# Designing a minibinder against a RelB/DinJ family antitoxin

A tyrosine, able both to pack with its ring and to hydrogen-bond through its hydroxyl, marks the binding site on our target, a bacterial type II toxin-antitoxin system RelB/DinJ family antitoxin. A 72-residue minibinder faces it with helices 3 and 4. Every structure and outcome here comes from prediction, with no affinity measured.

Target sequence: MATVNVNVRIDSELKQSADEAMLLAGTTPTQAITLLYQYISENKRLPFITTKMIQTHTELEKEIYLHFHEGRTILKRILQSIEICENIEGQDFLYNYELLNKLHTSMQRKLQFIDENVELSELSAALKKSILICGNFTNFGYGKKFFKVTKEEYANLNEEVDELWKMGRK

Starting binder: SELERIVRAAVNGNPADIQRFLDYVRGNDAGEVVKELFKINQLITSELSDRQRDIFFALMRAAHNEAVRQAQ

Predicted structure:
Amino acid sequence: MATVNVNVRIDSELKQSADEAMLLAGTTPTQAITLLYQYISENKRLPFITTKMIQTHTELEKEIYLHFHEGRTILKRILQSIEICENIEGQDFLYNYELLNKLHTSMQRKLQFIDENVELSELSAALKKSILICGNFTNFGYGKKFFKVTKEEYANLNEEVDELWKMGRK
Amino acid sequence: SELERIVRAAVNGNPADIQRFLDYVRGNDAGEVVKELFKINQLITSELSDRQRDIFFALMRAAHNEAVRQAQ
Repeated sequence: MATVNVNVRIDSELKQSADEAMLLAGTTPTQAITLLYQYISENKRLPFITTKMIQTHTELEKEIYLHFHEGRTILKRILQSIEICENIEGQDFLYNYELLNKLHTSMQRKLQFIDENVELSELSAALKKSILICGNFTNFGYGKKFFKVTKEEYANLNEEVDELWKMGRK
Repeated sequence: SELERIVRAAVNGNPADIQRFLDYVRGNDAGEVVKELFKINQLITSELSDRQRDIFFALMRAAHNEAVRQAQ
């Protein structure tokens, strides 16, 4: 496949900030620019308009809530697994635990780029509290493919998850 | 702790440091190592970059796989 360079001059502080954001988002400048060109080529328009910069905070706020919603959904599935199977499969739990940590980290980073928002900060803190409960399950790590969650641990997590589902958008 | 120091080195992705972690897990009760890794995560997660965090969770999965192997 033939390739050519795209050469641009960008304000140095803007470039540094954008490069850091692209790294945090799991992409590279080359990959991000390629995706932009693909979008424009396929849609024959820009993926943003002049007023989109004003809407960037609104999009970040929406993304923070979507991360929260995904996190509380994962936690609900963990609770349902405990109810149905009595045991949690260790590799599945590790996968979900990693996802929960990534979602919370993403929320925290995005919160840095918007105006103060007490509601969204409270969503992040509440999700973190549930993650800490999961990280303290006492029977996890004893070399078993499956482990049991105690009744007290289940009840504590269930109560916190019920609170998560009362928060934010219904 | 010795495990925490080994983990802090391994999360940078250097193959020798990762191998030191794997040797540590194989030389110890891997189930207890997994339990300690959860505690370490709670202590250091805010210090890690995204790449370091991805590596850290890969280390946790490797330790869990060894714990399952040791129990067979």

Each variant swaps residues in the incumbent, the best binder so far.

1. The swaps p.Phe38His and p.Ser49Tyr change a helix 3 ring lying against target Phe93, Leu94, Tyr97, Gly135 and Phe140, and a loop serine without a steady partner. Is predicted binding diminished in this variant? Yes, greatly, and no reliable pose emerges. Polar histidine probably suits this oily patch poorly, though either swap could be responsible.

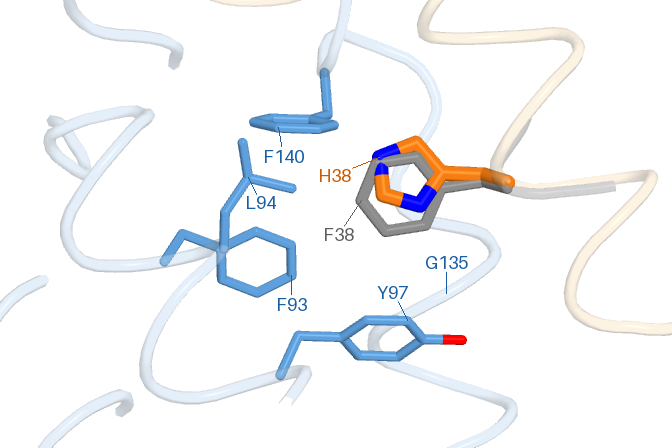
The p.Phe38His swap, overlaid on the earlier pose, with the old side chain gray, the new orange, and target Phe93, Leu94, Tyr97, Gly135 and Phe140 blue. The close-ups each come from a single predicted structure, whose polar contacts are dashed; the text follows the consensus of the predictions, so the two can differ.

2. Binder Phe57, on helix 4, rests against target Tyr97, Glu98 and Asn101. Would p.Phe57Ser make a stronger or a weaker candidate? Far weaker, the prediction suggests, with no dependable placement. Little serine presumably cannot cover the surface that the ring does.

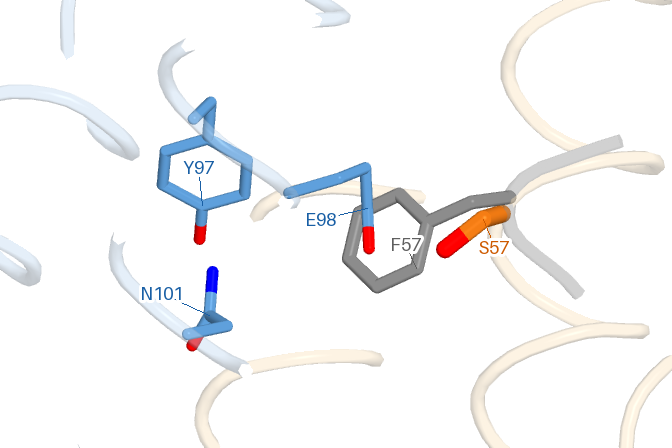
The p.Phe57Ser swap beside target Tyr97, Glu98 and Asn101.

3. On helix 4, p.Asp50Tyr removes a salt bridge to target Arg109, while p.Phe57His alters the ring against target Tyr97. Is modelled binding preserved, improved or reduced? Sharply reduced, and the pose is uncertain. The lost charge and the more polar ring may both contribute.

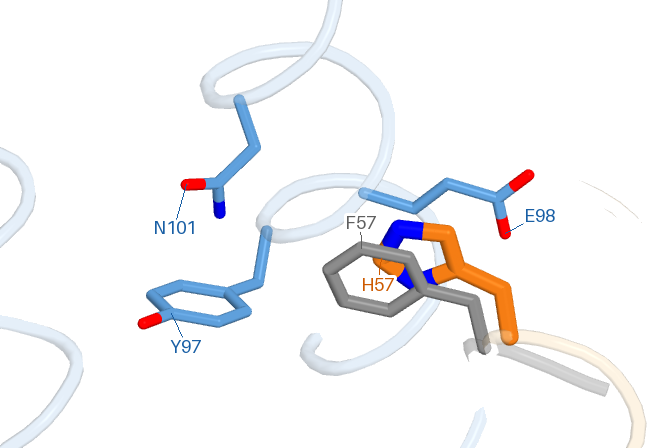
The p.Phe57His swap beside target Tyr97, Glu98 and Asn101.

4. Also on helix 4, binder Arg53 leans on target Thr105 near the similarly positive Arg109, and binder Ala67 grazes target Gly143. Is predicted binding diminished with p.Arg53Tyr and p.Ala67Gln? Yes, diminished. Added bulk at either position could be the cause, but there is no trustworthy pose to inspect.

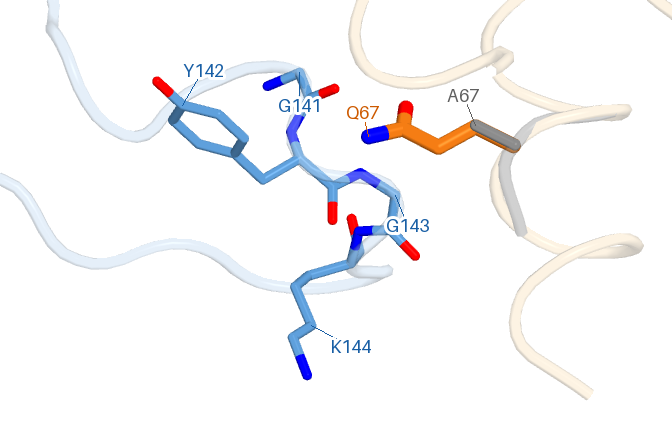
The p.Ala67Gln swap, overlaid on the earlier pose, near target Gly141, Tyr142, Gly143 and Lys144.

5. The swap p.Arg53Gln replaces that same arginine beside target Thr105 and Arg109. Would this be a stronger or a weaker candidate? Far stronger, by prediction, and it becomes the incumbent. Binder Gln53 hydrogen-bonds to target Thr105, and the backbone of binder Leu48 gains a hydrogen bond to target Arg109. Glutamine likely relieves charge repulsion while offering a polar group of suitable reach.

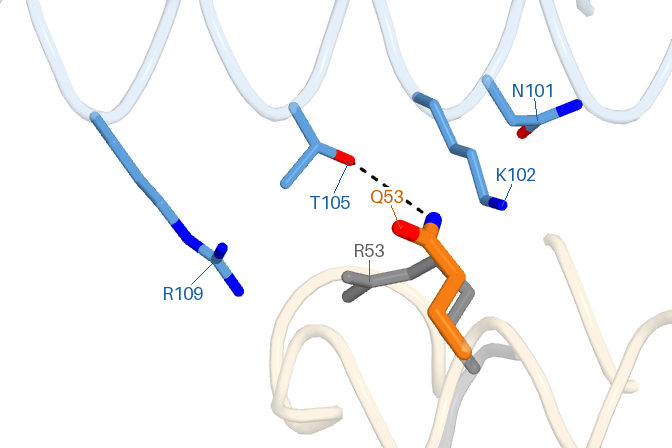
The p.Arg53Gln swap among target Asn101, Lys102, Thr105 and Arg109.

6. Binder Phe57 covers target Tyr97, Glu98 and Asn101, while its helix 4 neighbour Met60 brushes target Leu94. Is computed binding preserved, improved or reduced following p.Phe57Leu and p.Met60Glu? Greatly reduced, with no settled pose. Leucine may be a poor substitute for a flat ring, or glutamate may be unwelcome beside a hydrophobic residue.

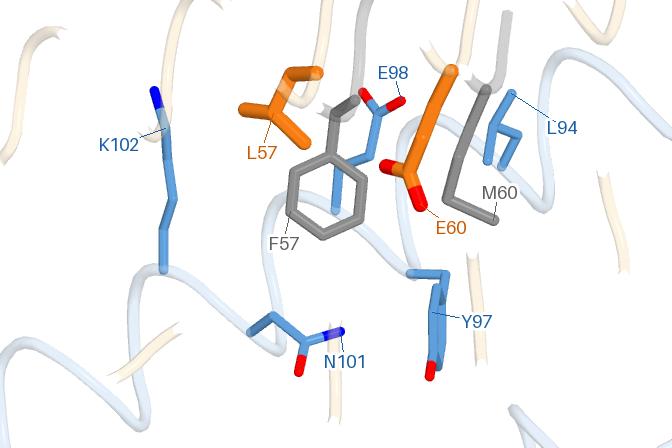
The p.Phe57Leu and p.Met60Glu swaps with target Leu94, Tyr97, Glu98, Asn101 and Lys102.

7. On helix 3, binder Phe38 occupies its hydrophobic patch, and Gln42 touches target Leu132 and hydrogen-bonds to target Asn136. Is predicted binding diminished with p.Phe38Ile and p.Gln42Arg? Yes, diminished. Arginine keeps both of glutamine's contacts, but isoleucine reaches only target Gly135 and Phe140. Nearby contacts rearrange, and binder Asn41 loses its hydrogen bond to target Tyr97. Lost ring packing is a plausible cause, though the swaps are not tested separately.

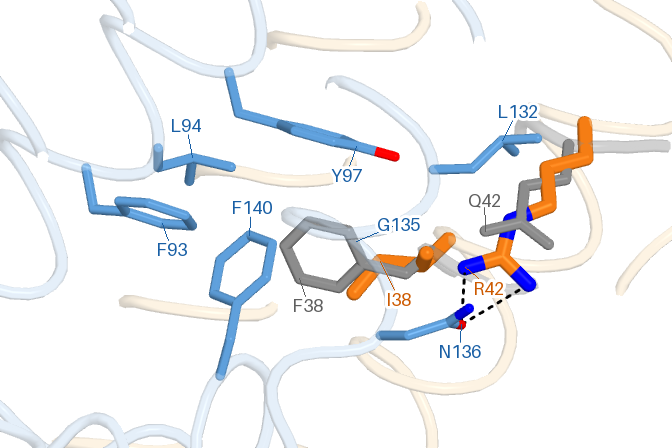
The p.Phe38Ile and p.Gln42Arg swaps with target Phe93, Leu94, Tyr97, Leu132, Asn136 and Phe140.

8. Binder Gln53 hydrogen-bonds to target Thr105. Would p.Gln53Trp make a stronger or a weaker candidate? Much weaker, as modelled, and the binder cannot be placed reliably. Tryptophan is probably too bulky to reproduce that polar contact.

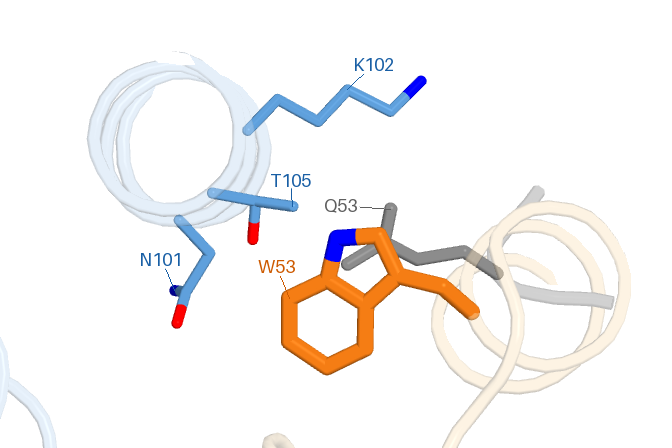
The p.Gln53Trp swap near target Asn101, Lys102 and Thr105.

9. Binder Glu32, on helix 3, lies against target Tyr142, and binder Asn65, on helix 4, hydrogen-bonds to target Gln91. Is predicted binding preserved, improved or reduced following p.Glu32Val and p.Asn65Asp? Improved, so both swaps carry forward. Valine only skims target Gly141, while aspartate keeps the bond to target Gln91 and binder His64 gains one. Binder Lys35 shifts its hydrogen bond from target Tyr142 to the Phe137 backbone. These adjustments may explain the gain, but neither swap can claim it alone.

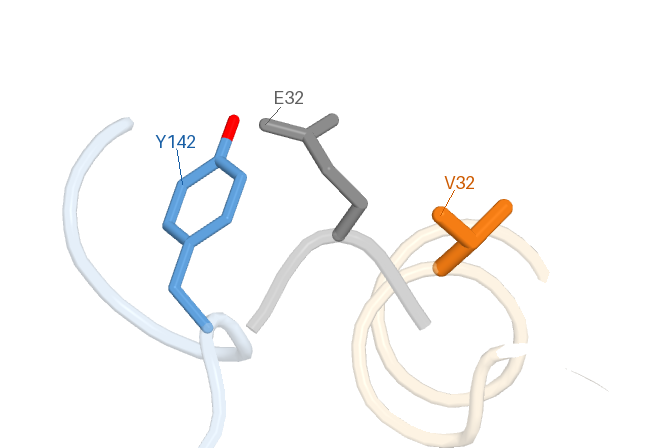
The p.Glu32Val swap beside target Tyr142.

10. Binder Val68, late in helix 4, nestles against target Lys145. Is expected binding diminished in the p.Val68Glu variant? Yes, diminished. Glutamate makes only glancing contact with target Gly143 and Lys145, forming no salt bridge, and binder His64 loses its packing against target Gly90. Nonpolar contact seems more useful here than an opposite charge.

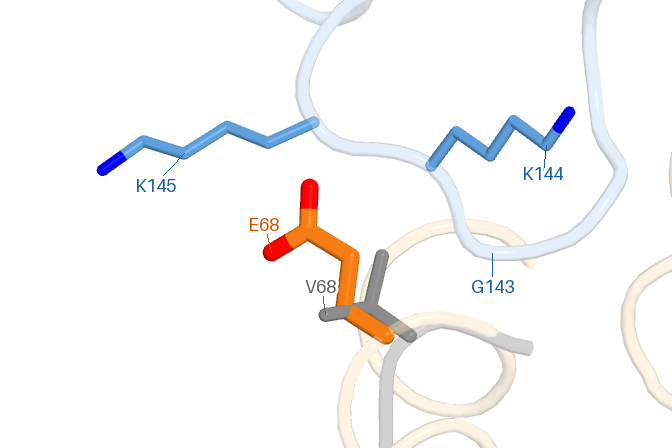
The p.Val68Glu swap near target Gly143, Lys144 and Lys145.

11. On helix 3, binder Val32 skims target Gly141, and binder Thr45 lightly touches target Asn101, Thr105 and Lys128. Would p.Val32Leu with p.Thr45Ile make a stronger or a weaker candidate? Stronger, the prediction says, and both enter the incumbent. Leucine finds no lasting partner, but isoleucine settles against target Asn101. Binder Arg61 replaces Met60 against target Leu94, and binder Lys35 loses its bond to target Phe137. Fuller packing at position 45 may help, although its effect is not isolated.

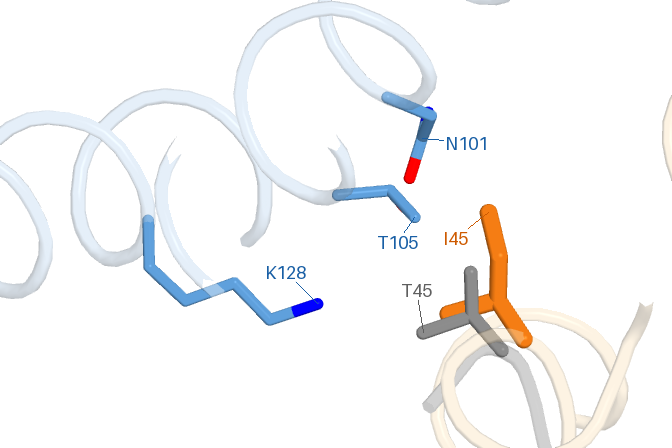
The p.Thr45Ile swap among target Asn101, Thr105 and Lys128.

12. Binder Phe57 still meets target Tyr97, Glu98 and Asn101, and binder Asp65 hydrogen-bonds to target Gln91. Is modelled binding preserved, improved or reduced following p.Phe57Asn and p.Asp65Tyr? Severely reduced, leaving the pose unresolved. This fits a need for phenylalanine at 57, though the new tyrosine may also interfere.

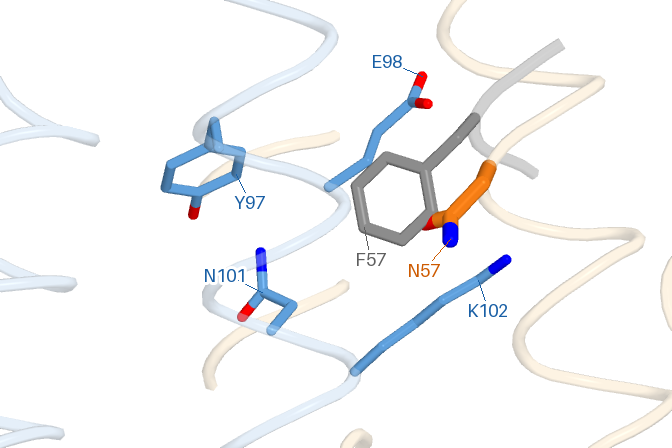
The p.Phe57Asn swap beside target Tyr97, Glu98, Asn101 and Lys102.

13. Binder Lys35, on helix 3, rests on target Thr138, while binder Gln53 bonds to target Thr105. Is predicted binding diminished with p.Lys35Leu and p.Gln53Asn? Yes, greatly. Leucine meets target Gly141, and asparagine has no steady contact. Hydrogen bonds from binder Asn41 and Leu48 to target Asn101 and Arg109 disappear, though the binder's Arg61 backbone gains one to target Gln91. Asparagine, a carbon shorter than glutamine, probably falls short of Thr105, but losing lysine may matter too.

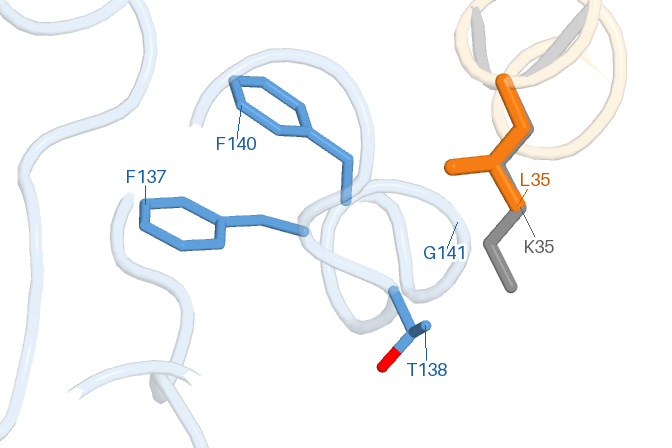
The p.Lys35Leu swap, with the old binder overlaid on the new pose, near target Phe137, Thr138, Phe140 and Gly141.

14. The swaps p.Lys35Thr and p.Ala67Trp replace the lysine on target Thr138 and an alanine just reaching target Gly143 and Lys144. Would this be a stronger or a weaker candidate? Far weaker, by computation, with no convincing pose. Tryptophan might crowd the target loop, or threonine might miss lysine's contact.

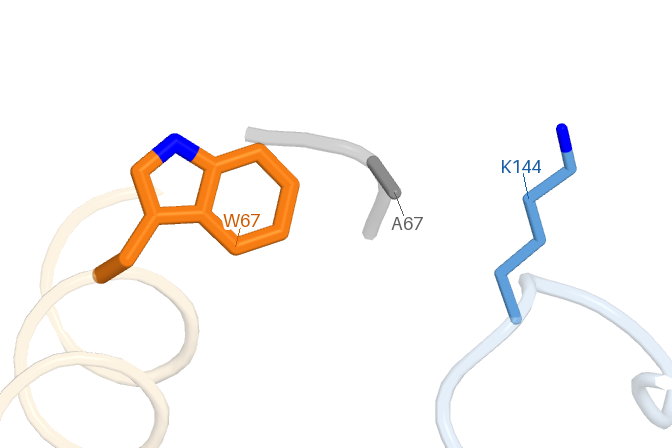
The p.Ala67Trp swap, overlaid on the earlier pose, beside target Lys144.

15. Binder Phe38 now contacts target Phe93, Leu94, Tyr97, Gly135 and Phe147. Is predicted binding preserved, improved or reduced following p.Phe38His alone? Greatly reduced. Histidine touches and hydrogen-bonds to target Tyr97 but loses the rest of the patch. Binder Leu32 and Lys35 gain contact with target Tyr142, and binder Gln42 bonds to target Lys128, yet these additions apparently cannot replace broad hydrophobic packing.

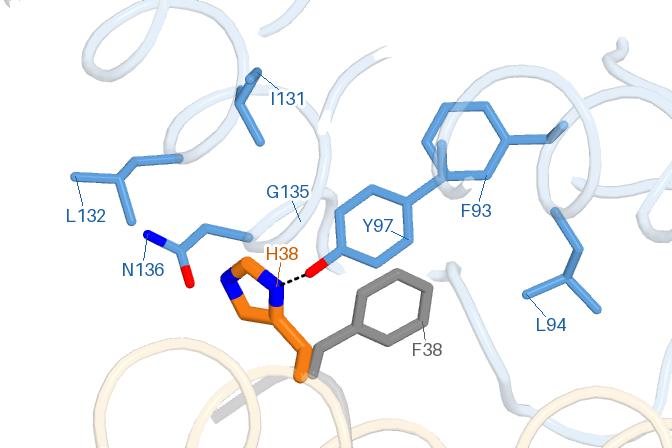
The p.Phe38His swap among target Phe93, Leu94, Tyr97, Leu132 and Gly135.

The best design is variant 11, predicted to bind far better than the start. Relative to that start, it carries p.Glu32Leu, p.Thr45Ile, p.Arg53Gln and p.Asn65Asp.

Final binder: SELERIVRAAVNGNPADIQRFLDYVRGNDAGLVVKELFKINQLIISELSDRQQDIFFALMRAAHDEAVRQAQ

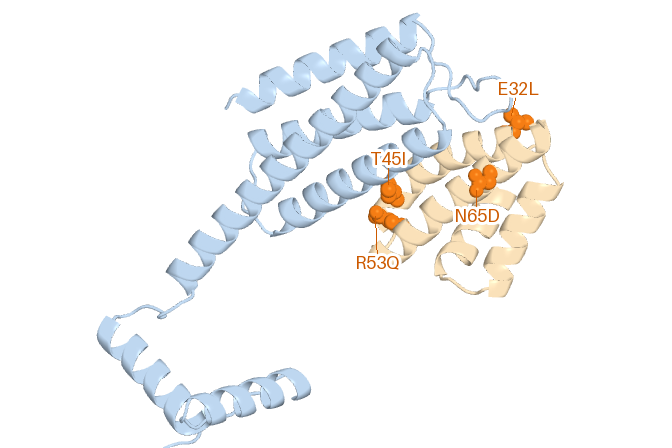
The final complex, with the target pale blue, the binder pale orange and the changed side chains as orange spheres.

For this target, the predictions favor phenylalanines at binder positions 38 and 57, both against target Tyr97, and at 53 a neutral glutamine long enough to reach target Thr105. They also favor valine over glutamate at 68 and, as pairs, valine at 32 with aspartate at 65, then leucine at 32 with isoleucine at 45. Around this core, binder Asp50, Asp54 and Arg61 form modelled salt bridges with target Arg109, Lys102 and Glu98, respectively.

The predictions argue against smaller or more polar residues at 38 and 57, and against positive charge or bulky rings at 53. Shortening Gln53, replacing Lys35 or enlarging Ala67 in the binder also looks risky, although that evidence comes only from paired swaps.